Researcher: The target is a NIPSNAP domain-containing protein from a Chloroflexota bacterium, possibly just one domain: MAIVHRRTFFGKPGEGDKIIALLKQGEKLFIKFGMKYKARILSDYNSGRTDRIIWEWEVSSLGQLDADMEKAMKDPKAGAEFGAWFGKLTPLITHAEVDNLAVK

The starting binder is a nanobody: QVQLQESGGGLVAAGGSLRLSCAASGNFNEFFGHGWYRQAPGKERELVASIEPILELKYADSVKGRFTISRDNAKNTVYLAMASLKPEDTAVYYCAASERVSFGGSHLKESKYDYWGQGTQVTVSS

Backbone model:
Amino acid sequence: MAIVHRRTFFGKPGEGDKIIALLKQGEKLFIKFGMKYKARILSDYNSGRTDRIIWEWEVSSLGQLDADMEKAMKDPKAGAEFGAWFGKLTPLITHAEVDNLAVK
Amino acid sequence: QVQLQESGGGLVAAGGSLRLSCAASGNFNEFFGHGWYRQAPGKERELVASIEPILELKYADSVKGRFTISRDNAKNTVYLAMASLKPEDTAVYYCAASERVSFGGSHLKESKYDYWGQGTQVTVSS
């Protein structure tokens, strides 16, 4: 069964393009530490929610996702690099929400 | 090691507000999962709110819209802002933290929190 892990970033006004750029960098960072998934980044198209950015990963289980992150964090370099990336991203958003969606 | 210290509890009239603080010592960062739990007399301890990396928030249905969890990484502090308080909110409130993260959107089960504060009493009078 395939699961779409969707994280929606609620961007502060005008920050959408910066969020997109950071997510593209984040994809490379996550792959570097063994977290490679079928992924896409989605932004609003004419629905008036211009700074809401969606990041989707397709995974086989939620357990896979959590185990992969736990394994990645055993490398001290991962902690430093993820921390730097998080520090750039969090000031651009008010919050995030996660939806896990089964592919039927 | 992480040690957690709650503050900001007390007696407040119904409809009032309180802000609980949870100060962390040690390596406290945005990778930690954090939760606020509460335990009323004769009840099991229950999740009130949790925050996971990159500001992913979750609230119990009974507090949604009235309580807000937040985190200040510079101060190593997690907050619970409580508004429109009801007598039913009377409980000991506990801060909890874990070095484990959940990117799957299933916030950590209570048993996965390794660090707990001593609790702070919130009493809401009618």

Where does it sit?

Modeller: Across the target's helices and strands. With each chain numbered sequentially, the binder's Phe31 in CDR1 lies against a helical stretch, CDR2 reaches the strand carrying target Ala96, and CDR3 approaches target Asp66. All structures and outcomes here are computed predictions, not experimental findings.

Researcher: What happens with binder Phe31 to Tyr plus Gly104 to Phe?

Modeller: The pair is predicted to be damaging relative to the start, our running best. Phe31 originally rests against target Met73, Gly79, Phe82, Gly83 and Phe86, while Gly104's backbone hydrogen-bonds to target Asp66 and Asn100. The variant has no reliable pose, and either the added hydroxyl or the new ring could be responsible.

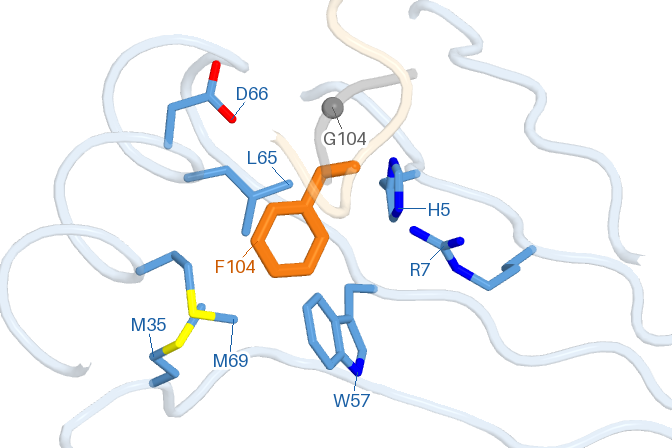
Gly104 to Phe near target His5, Leu65 and Asp66, with the old residue gray, the new orange and the target blue. Dashes in these pictures mark polar contacts in a single prediction; the text counts only contacts that most of the models share.

Researcher: Phe103 to His with Gly105 to Lys?

Modeller: This is also predicted to be damaging. In CDR3, Phe103 contacts target Met69 and Phe86, and Gly105 grazes target His5, Val98 and Asn100. No dependable placement emerges; histidine may be too polar, or lysine too large.

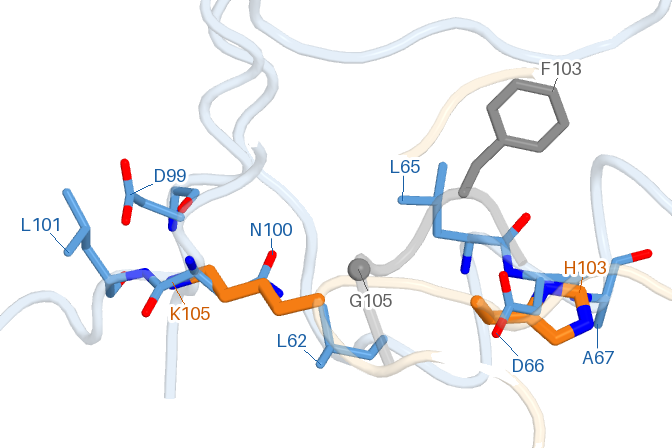
Phe103 to His and Gly105 to Lys, overlaid on the earlier pose near target Leu65, Asp66 and Asn100.

Researcher: Ile54 to Tyr with Ser102 to Lys?

Modeller: The prediction is that they are damaging. CDR2's Ile54 sits against a hydrophobic patch of target Phe9, Trp85, Phe86 and Leu89, and Ser102 brushes target Asp66. Lysine could in principle pair with that aspartate, but the variant's position is too uncertain to say.

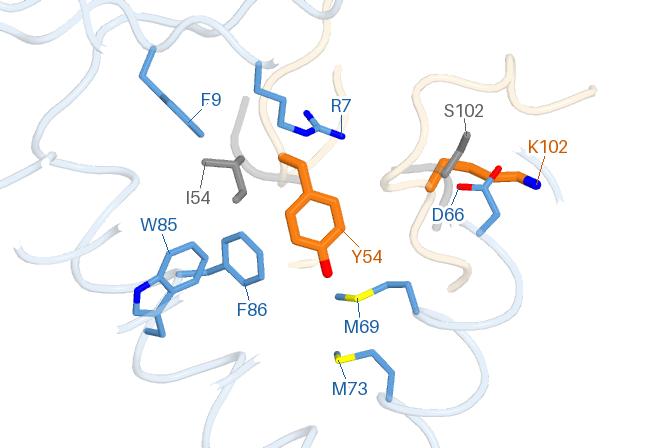
Ile54 to Tyr and Ser102 to Lys, with target Phe9, Asp66, Trp85 and Phe86.

Researcher: Leu55 to Glu with Phe103 to Ser?

Modeller: Together they are predicted to be damaging, leaving no trustworthy pose. Leu55 normally leans on target Ile93 and His95, with a backbone hydrogen bond to Ala96. Both edits remove hydrophobic surface, so either may matter.

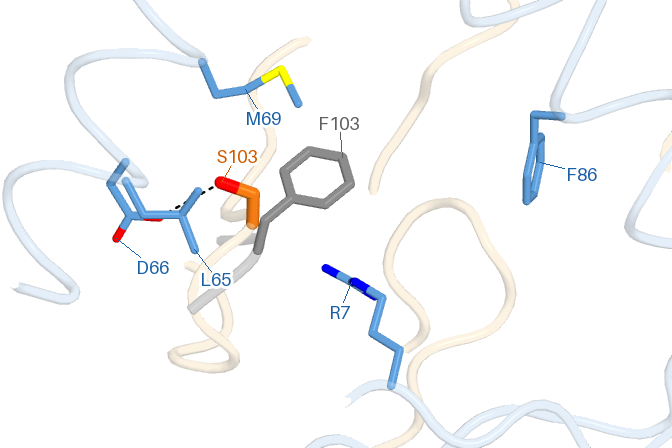
Phe103 to Ser near target Leu65, Met69 and Phe86.

Researcher: Ser102 to Met?

Modeller: That is predicted to be tolerated, with essentially no change. Methionine makes fuller contact with target Asp66, but a nonpolar chain presumably offers a carboxylate little. The running best keeps serine.

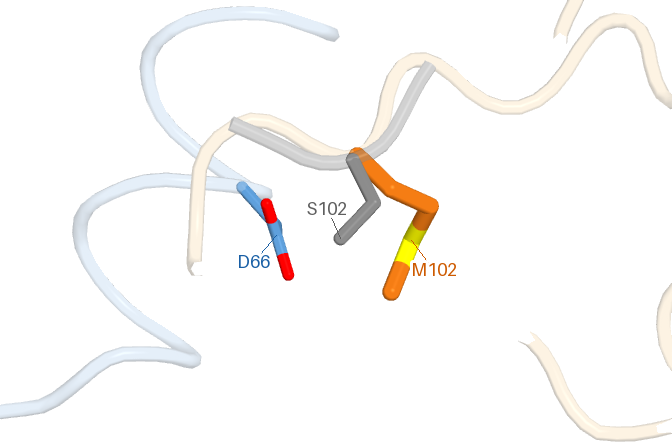
Ser102 to Met beside target Asp66.

Researcher: Ser102 to Arg with Phe103 to Gln?

Modeller: The combination is predicted to be damaging, and its docking is unresolved. Any attraction between arginine and target Asp66 may be outweighed by losing the ring against target Met69 and Phe86, though the effects cannot be separated.

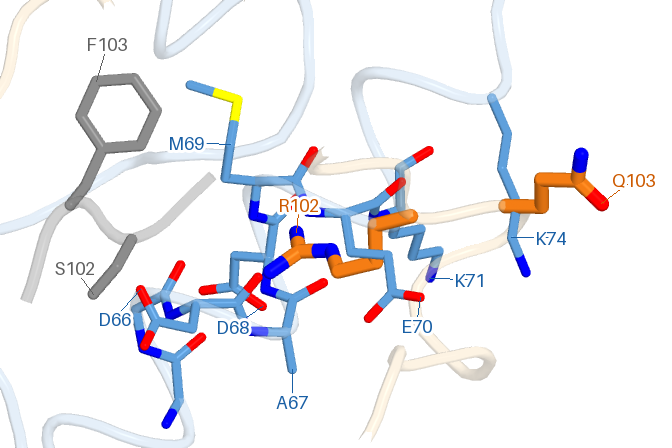
Ser102 to Arg and Phe103 to Gln, overlaid on the earlier pose near target Asp66, Met69 and Glu70.

Researcher: Phe103 to Asp alone?

Modeller: By itself it is predicted to be damaging, with no credible pose. It replaces a ring in hydrophobic surroundings with a negative charge near target Asp66, which suggests this position needs nonpolar bulk.

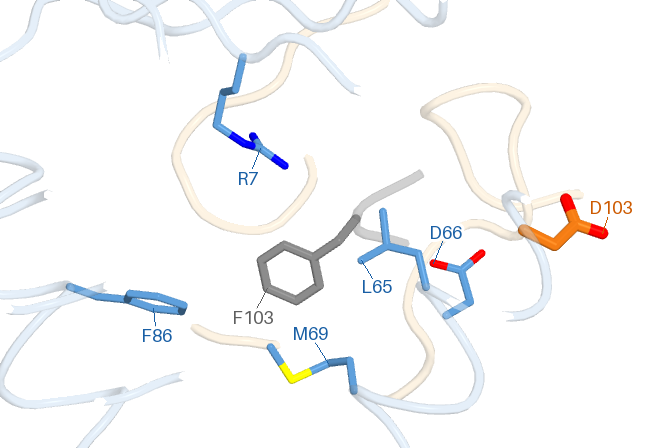
Phe103 to Asp, overlaid on the earlier pose near target Asp66, Met69 and Phe86.

Researcher: Ile54 to Gln with Gly105 to Phe?

Modeller: This variant is predicted to be damaging and cannot be placed reliably. A polar amide may suit the target's Trp85 and Phe86 patch poorly, or phenylalanine may crowd the loop where glycine barely met the target.

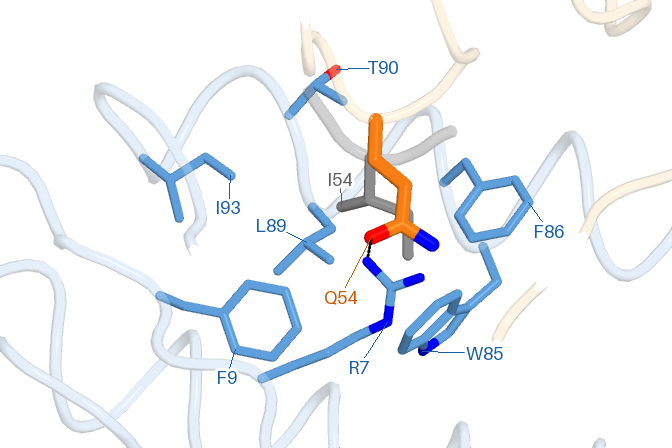
Ile54 to Gln near target Phe9, Trp85, Phe86 and Leu89.

Researcher: Ile54 to Val?

Modeller: Valine is predicted to be tolerated, about level with the running best, so isoleucine stays. The shorter chain keeps target Phe86 and picks up Thr90, while losing Phe9, Trp85 and Leu89. The patch apparently accepts more than one aliphatic shape.

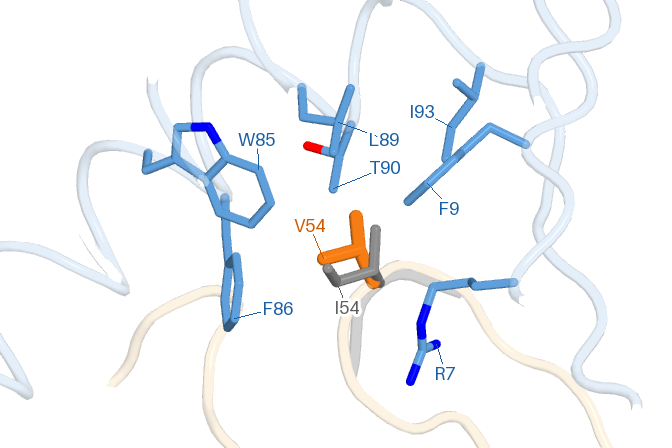
Ile54 to Val near target Phe86 and Thr90.

Researcher: Ile54 to Tyr on its own?

Modeller: Even alone, it is predicted to be damaging. Isoleucine's well-defined fit gives way to an uncertain pose, perhaps because a long, hydroxyl-tipped ring cannot settle among the target's aromatics. This edit could account for the earlier result with Lys102.

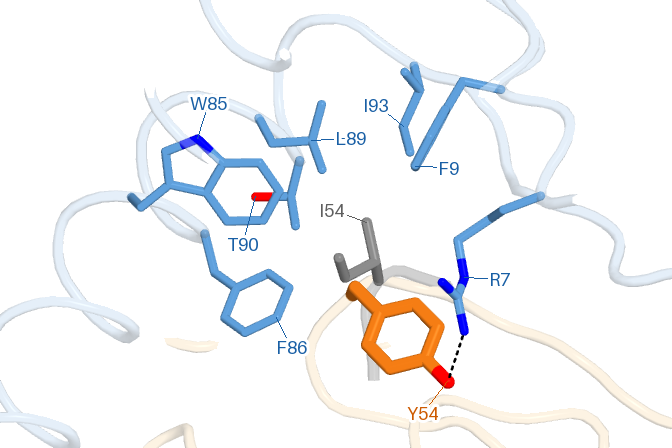
Ile54 to Tyr near target Phe9, Trp85 and Phe86.

Researcher: Gly104 to Val?

Modeller: It is predicted to be tolerated, making little difference, and is not carried forward. Valine packs against target Leu62, Leu65 and Asp66 and keeps the backbone bond to Asn100, but loses the one to Asp66. Gain and loss may cancel.

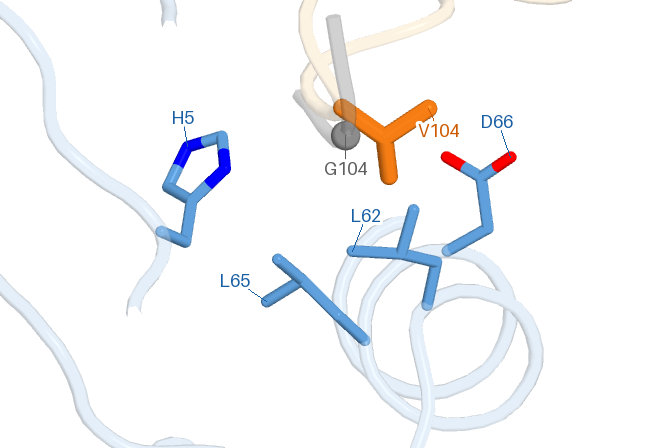
Gly104 to Val near target Leu62, Leu65 and Asp66.

Researcher: Ile54 to Tyr with Ser102 to His?

Modeller: These are predicted to be damaging, again without a settled pose. Tyrosine alone has that effect at the hydrophobic patch, so we learn little about histidine beside target Asp66.

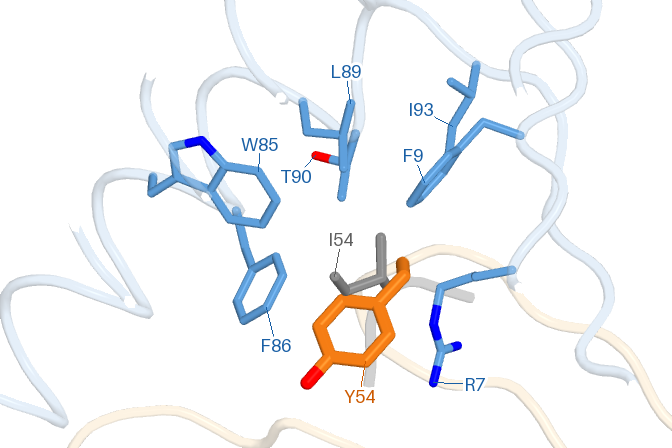
Ile54 to Tyr near target Trp85, Phe86 and Leu89.

Researcher: Gly104 to Ser?

Modeller: Serine is predicted to be strongly advantageous, and this variant becomes the running best. It retains glycine's backbone bonds to target Asp66 and Asn100, adds one to His5, and nestles against Leu62 and Leu65. Its hydroxyl also bonds to Asp66, which valine cannot do and which plausibly explains their difference. The gain comes despite binder Glu56 losing its salt bridge to target Arg7, and Phe103 its backbone bond to target His5.

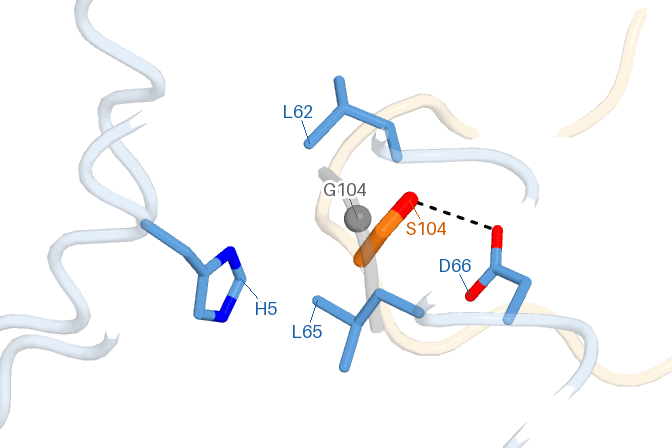
Gly104 to Ser with target His5, Leu62, Leu65 and Asp66.

Researcher: Ile54 to Leu with Val101 to Leu?

Modeller: The pair is predicted to be advantageous, and both edits join the running best. Leu54 keeps target Trp85 and Phe86 but drops Phe9 and Leu89; Leu101 keeps target Met69 but drops Glu70. Binder Phe103 gains target Leu65, while binder Glu30 loses target Phe86. These mostly reduced contacts do not explain the improvement, and neither edit can take sole credit.

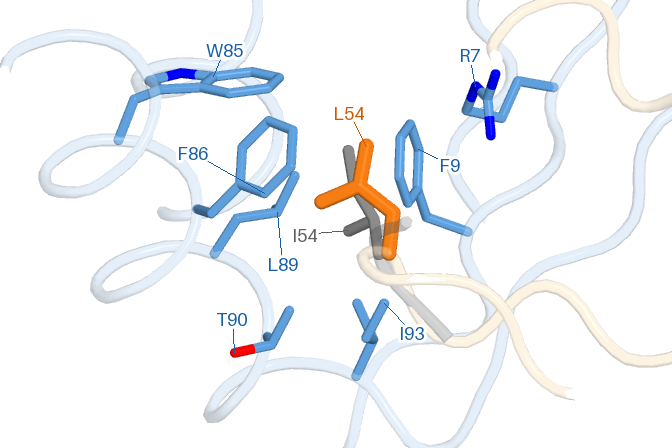
Ile54 to Leu near target Trp85, Phe86 and Leu89.

Researcher: Phe32 to Tyr with Phe103 to Trp?

Modeller: This is predicted to be advantageous, giving a new running best with both edits. By now Phe103 occupies a pocket of target Arg7, Phe30, Trp57, Leu65 and Met69. Tryptophan keeps those, reaches Trp55, Trp85 and Phe86, and adds a backbone bond to His5; binder Leu54 also gains target Leu89. Position 32, in CDR1, makes no consistent contact either way. Fuller filling of the pocket seems the likely cause, although no variant isolates it.

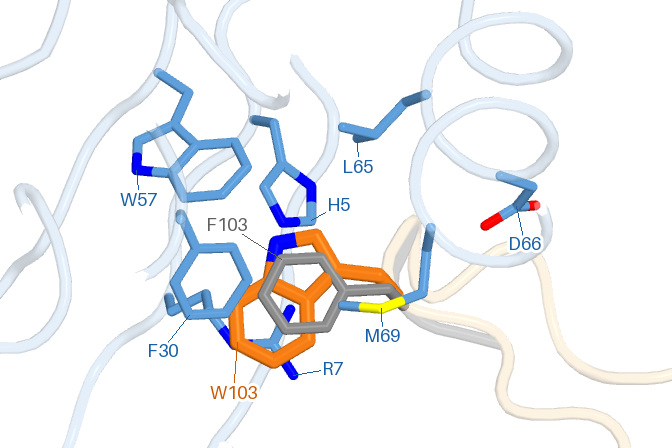
Phe103 to Trp among target Arg7, Phe30, Trp57, Leu65 and Met69.

Researcher: Glu30 to Gly with Pro53 to Ile?

Modeller: They are predicted to be damaging. Glycine gives up Glu30's contact with target Gly83, while isoleucine touches target Phe86 as proline did. Binder Leu54 gains target Phe9, but binder Phe31 lets go of target Met73, Gly79 and Phe82. Either edit might loosen the loops that position that ring.

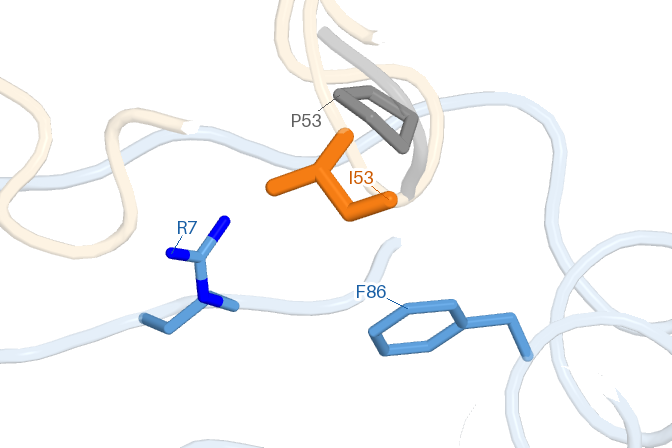
Pro53 to Ile near target Arg7 and Phe86.

Researcher: Ser106 to Pro?

Modeller: Proline here is predicted to be damaging. This CDR3 position only skims the target, at Leu62 and Asn100 before and Val98 after. Binder Tyr32 gains target Met73 and Leu54 gains target Phe9, yet Phe31 loses the same contacts as in the previous variant. A stiffened loop may change how the whole binder sits.

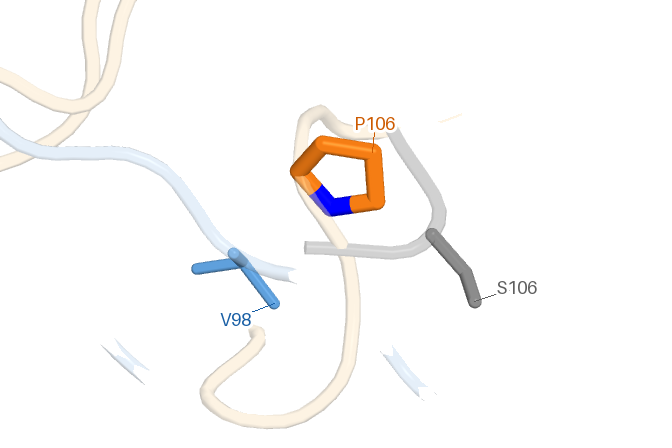
Ser106 to Pro near target Val98, with the old binder overlaid on the new pose.

Researcher: Leu57 to Ile?

Modeller: That edit is predicted to be severely damaging. The CDR2 backbone bond to target Ala96 survives, but the side chain no longer rests on target His95, and binder Glu56 stops packing against target Arg7. Branching nearer the backbone may disturb the fit along the strand, though these losses look modest for so large an effect.

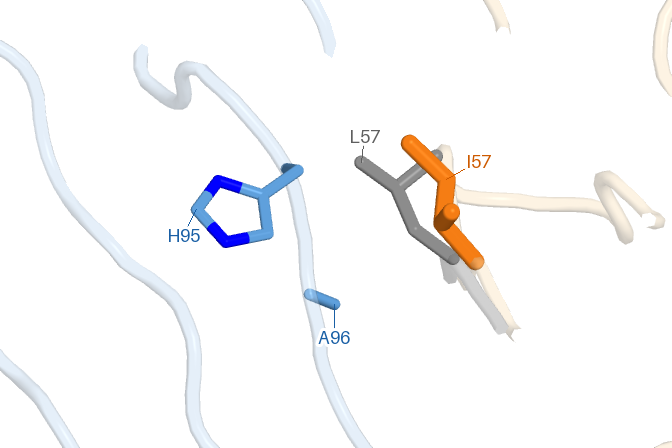
Leu57 to Ile beside target His95 and Ala96.

Researcher: Glu56 to Pro with Ser104 to Ala?

Modeller: The two are predicted to be heavily damaging. In the running best, Glu56 has regained its salt bridge to target Arg7 and touches Val98; proline holds neither. Alanine loses the hydroxyl bond to target Asp66, the backbone bond to His5 and contact with Leu65. The binder shifts, making new CDR1 contacts while Phe31 leaves target Gly79 and Gly83 and Leu54 leaves target Trp85. Either lost polar anchor could contribute.

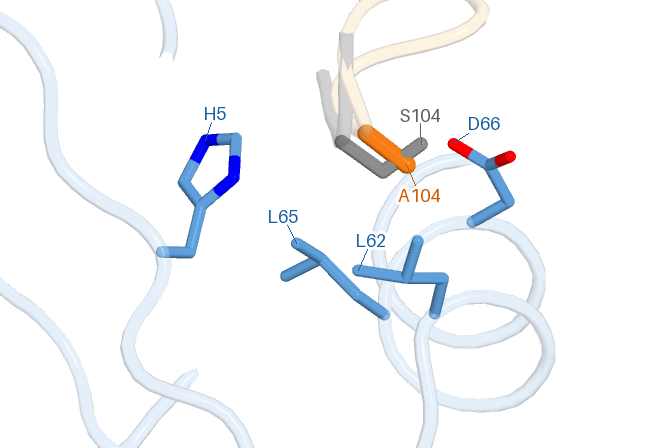
Ser104 to Ala with target His5, Leu62, Leu65 and Asp66.

Researcher: Which design is best overall?

Modeller: The one carrying Phe32 to Tyr, Ile54 to Leu, Val101 to Leu, Phe103 to Trp and Gly104 to Ser. It is predicted to be far better than the start, with moderate confidence in its interface.

Its sequence is: QVQLQESGGGLVAAGGSLRLSCAASGNFNEFYGHGWYRQAPGKERELVASIEPLLELKYADSVKGRFTISRDNAKNTVYLAMASLKPEDTAVYYCAASERLSWSGSHLKESKYDYWGQGTQVTVSS

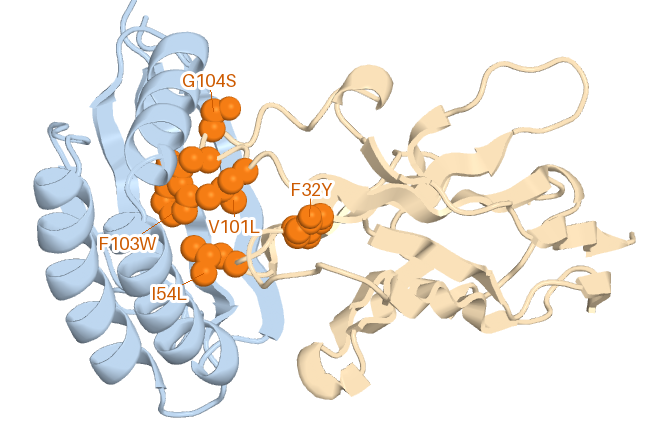
The final complex, with the target pale blue, the binder pale orange and changed side chains as orange spheres.

Researcher: What does this target want from a binder?

Modeller: In CDR3, the predictions favor a large aromatic at 103, filling the pocket around target Phe30, Trp57 and Met69, and a small hydrogen-bond donor at 104, facing target Asp66. Serine there is the clearest single gain.

In CDR2, they favor an aliphatic side chain at 54 against target Phe86, leucines at 55 and 57 bonding through their backbones to target Ala96, and glutamate at 56 for target Arg7. In CDR1, they favor keeping Phe31 seated on the target's helical face.

They argue against aspartate at 103, tyrosine at 54, isoleucine at 57 and proline at 106. Other polar replacements at 54, 55 and 103, bulky residues at 104 or 105, and proline at 56 also look unfavorable, though that evidence comes only from paired edits.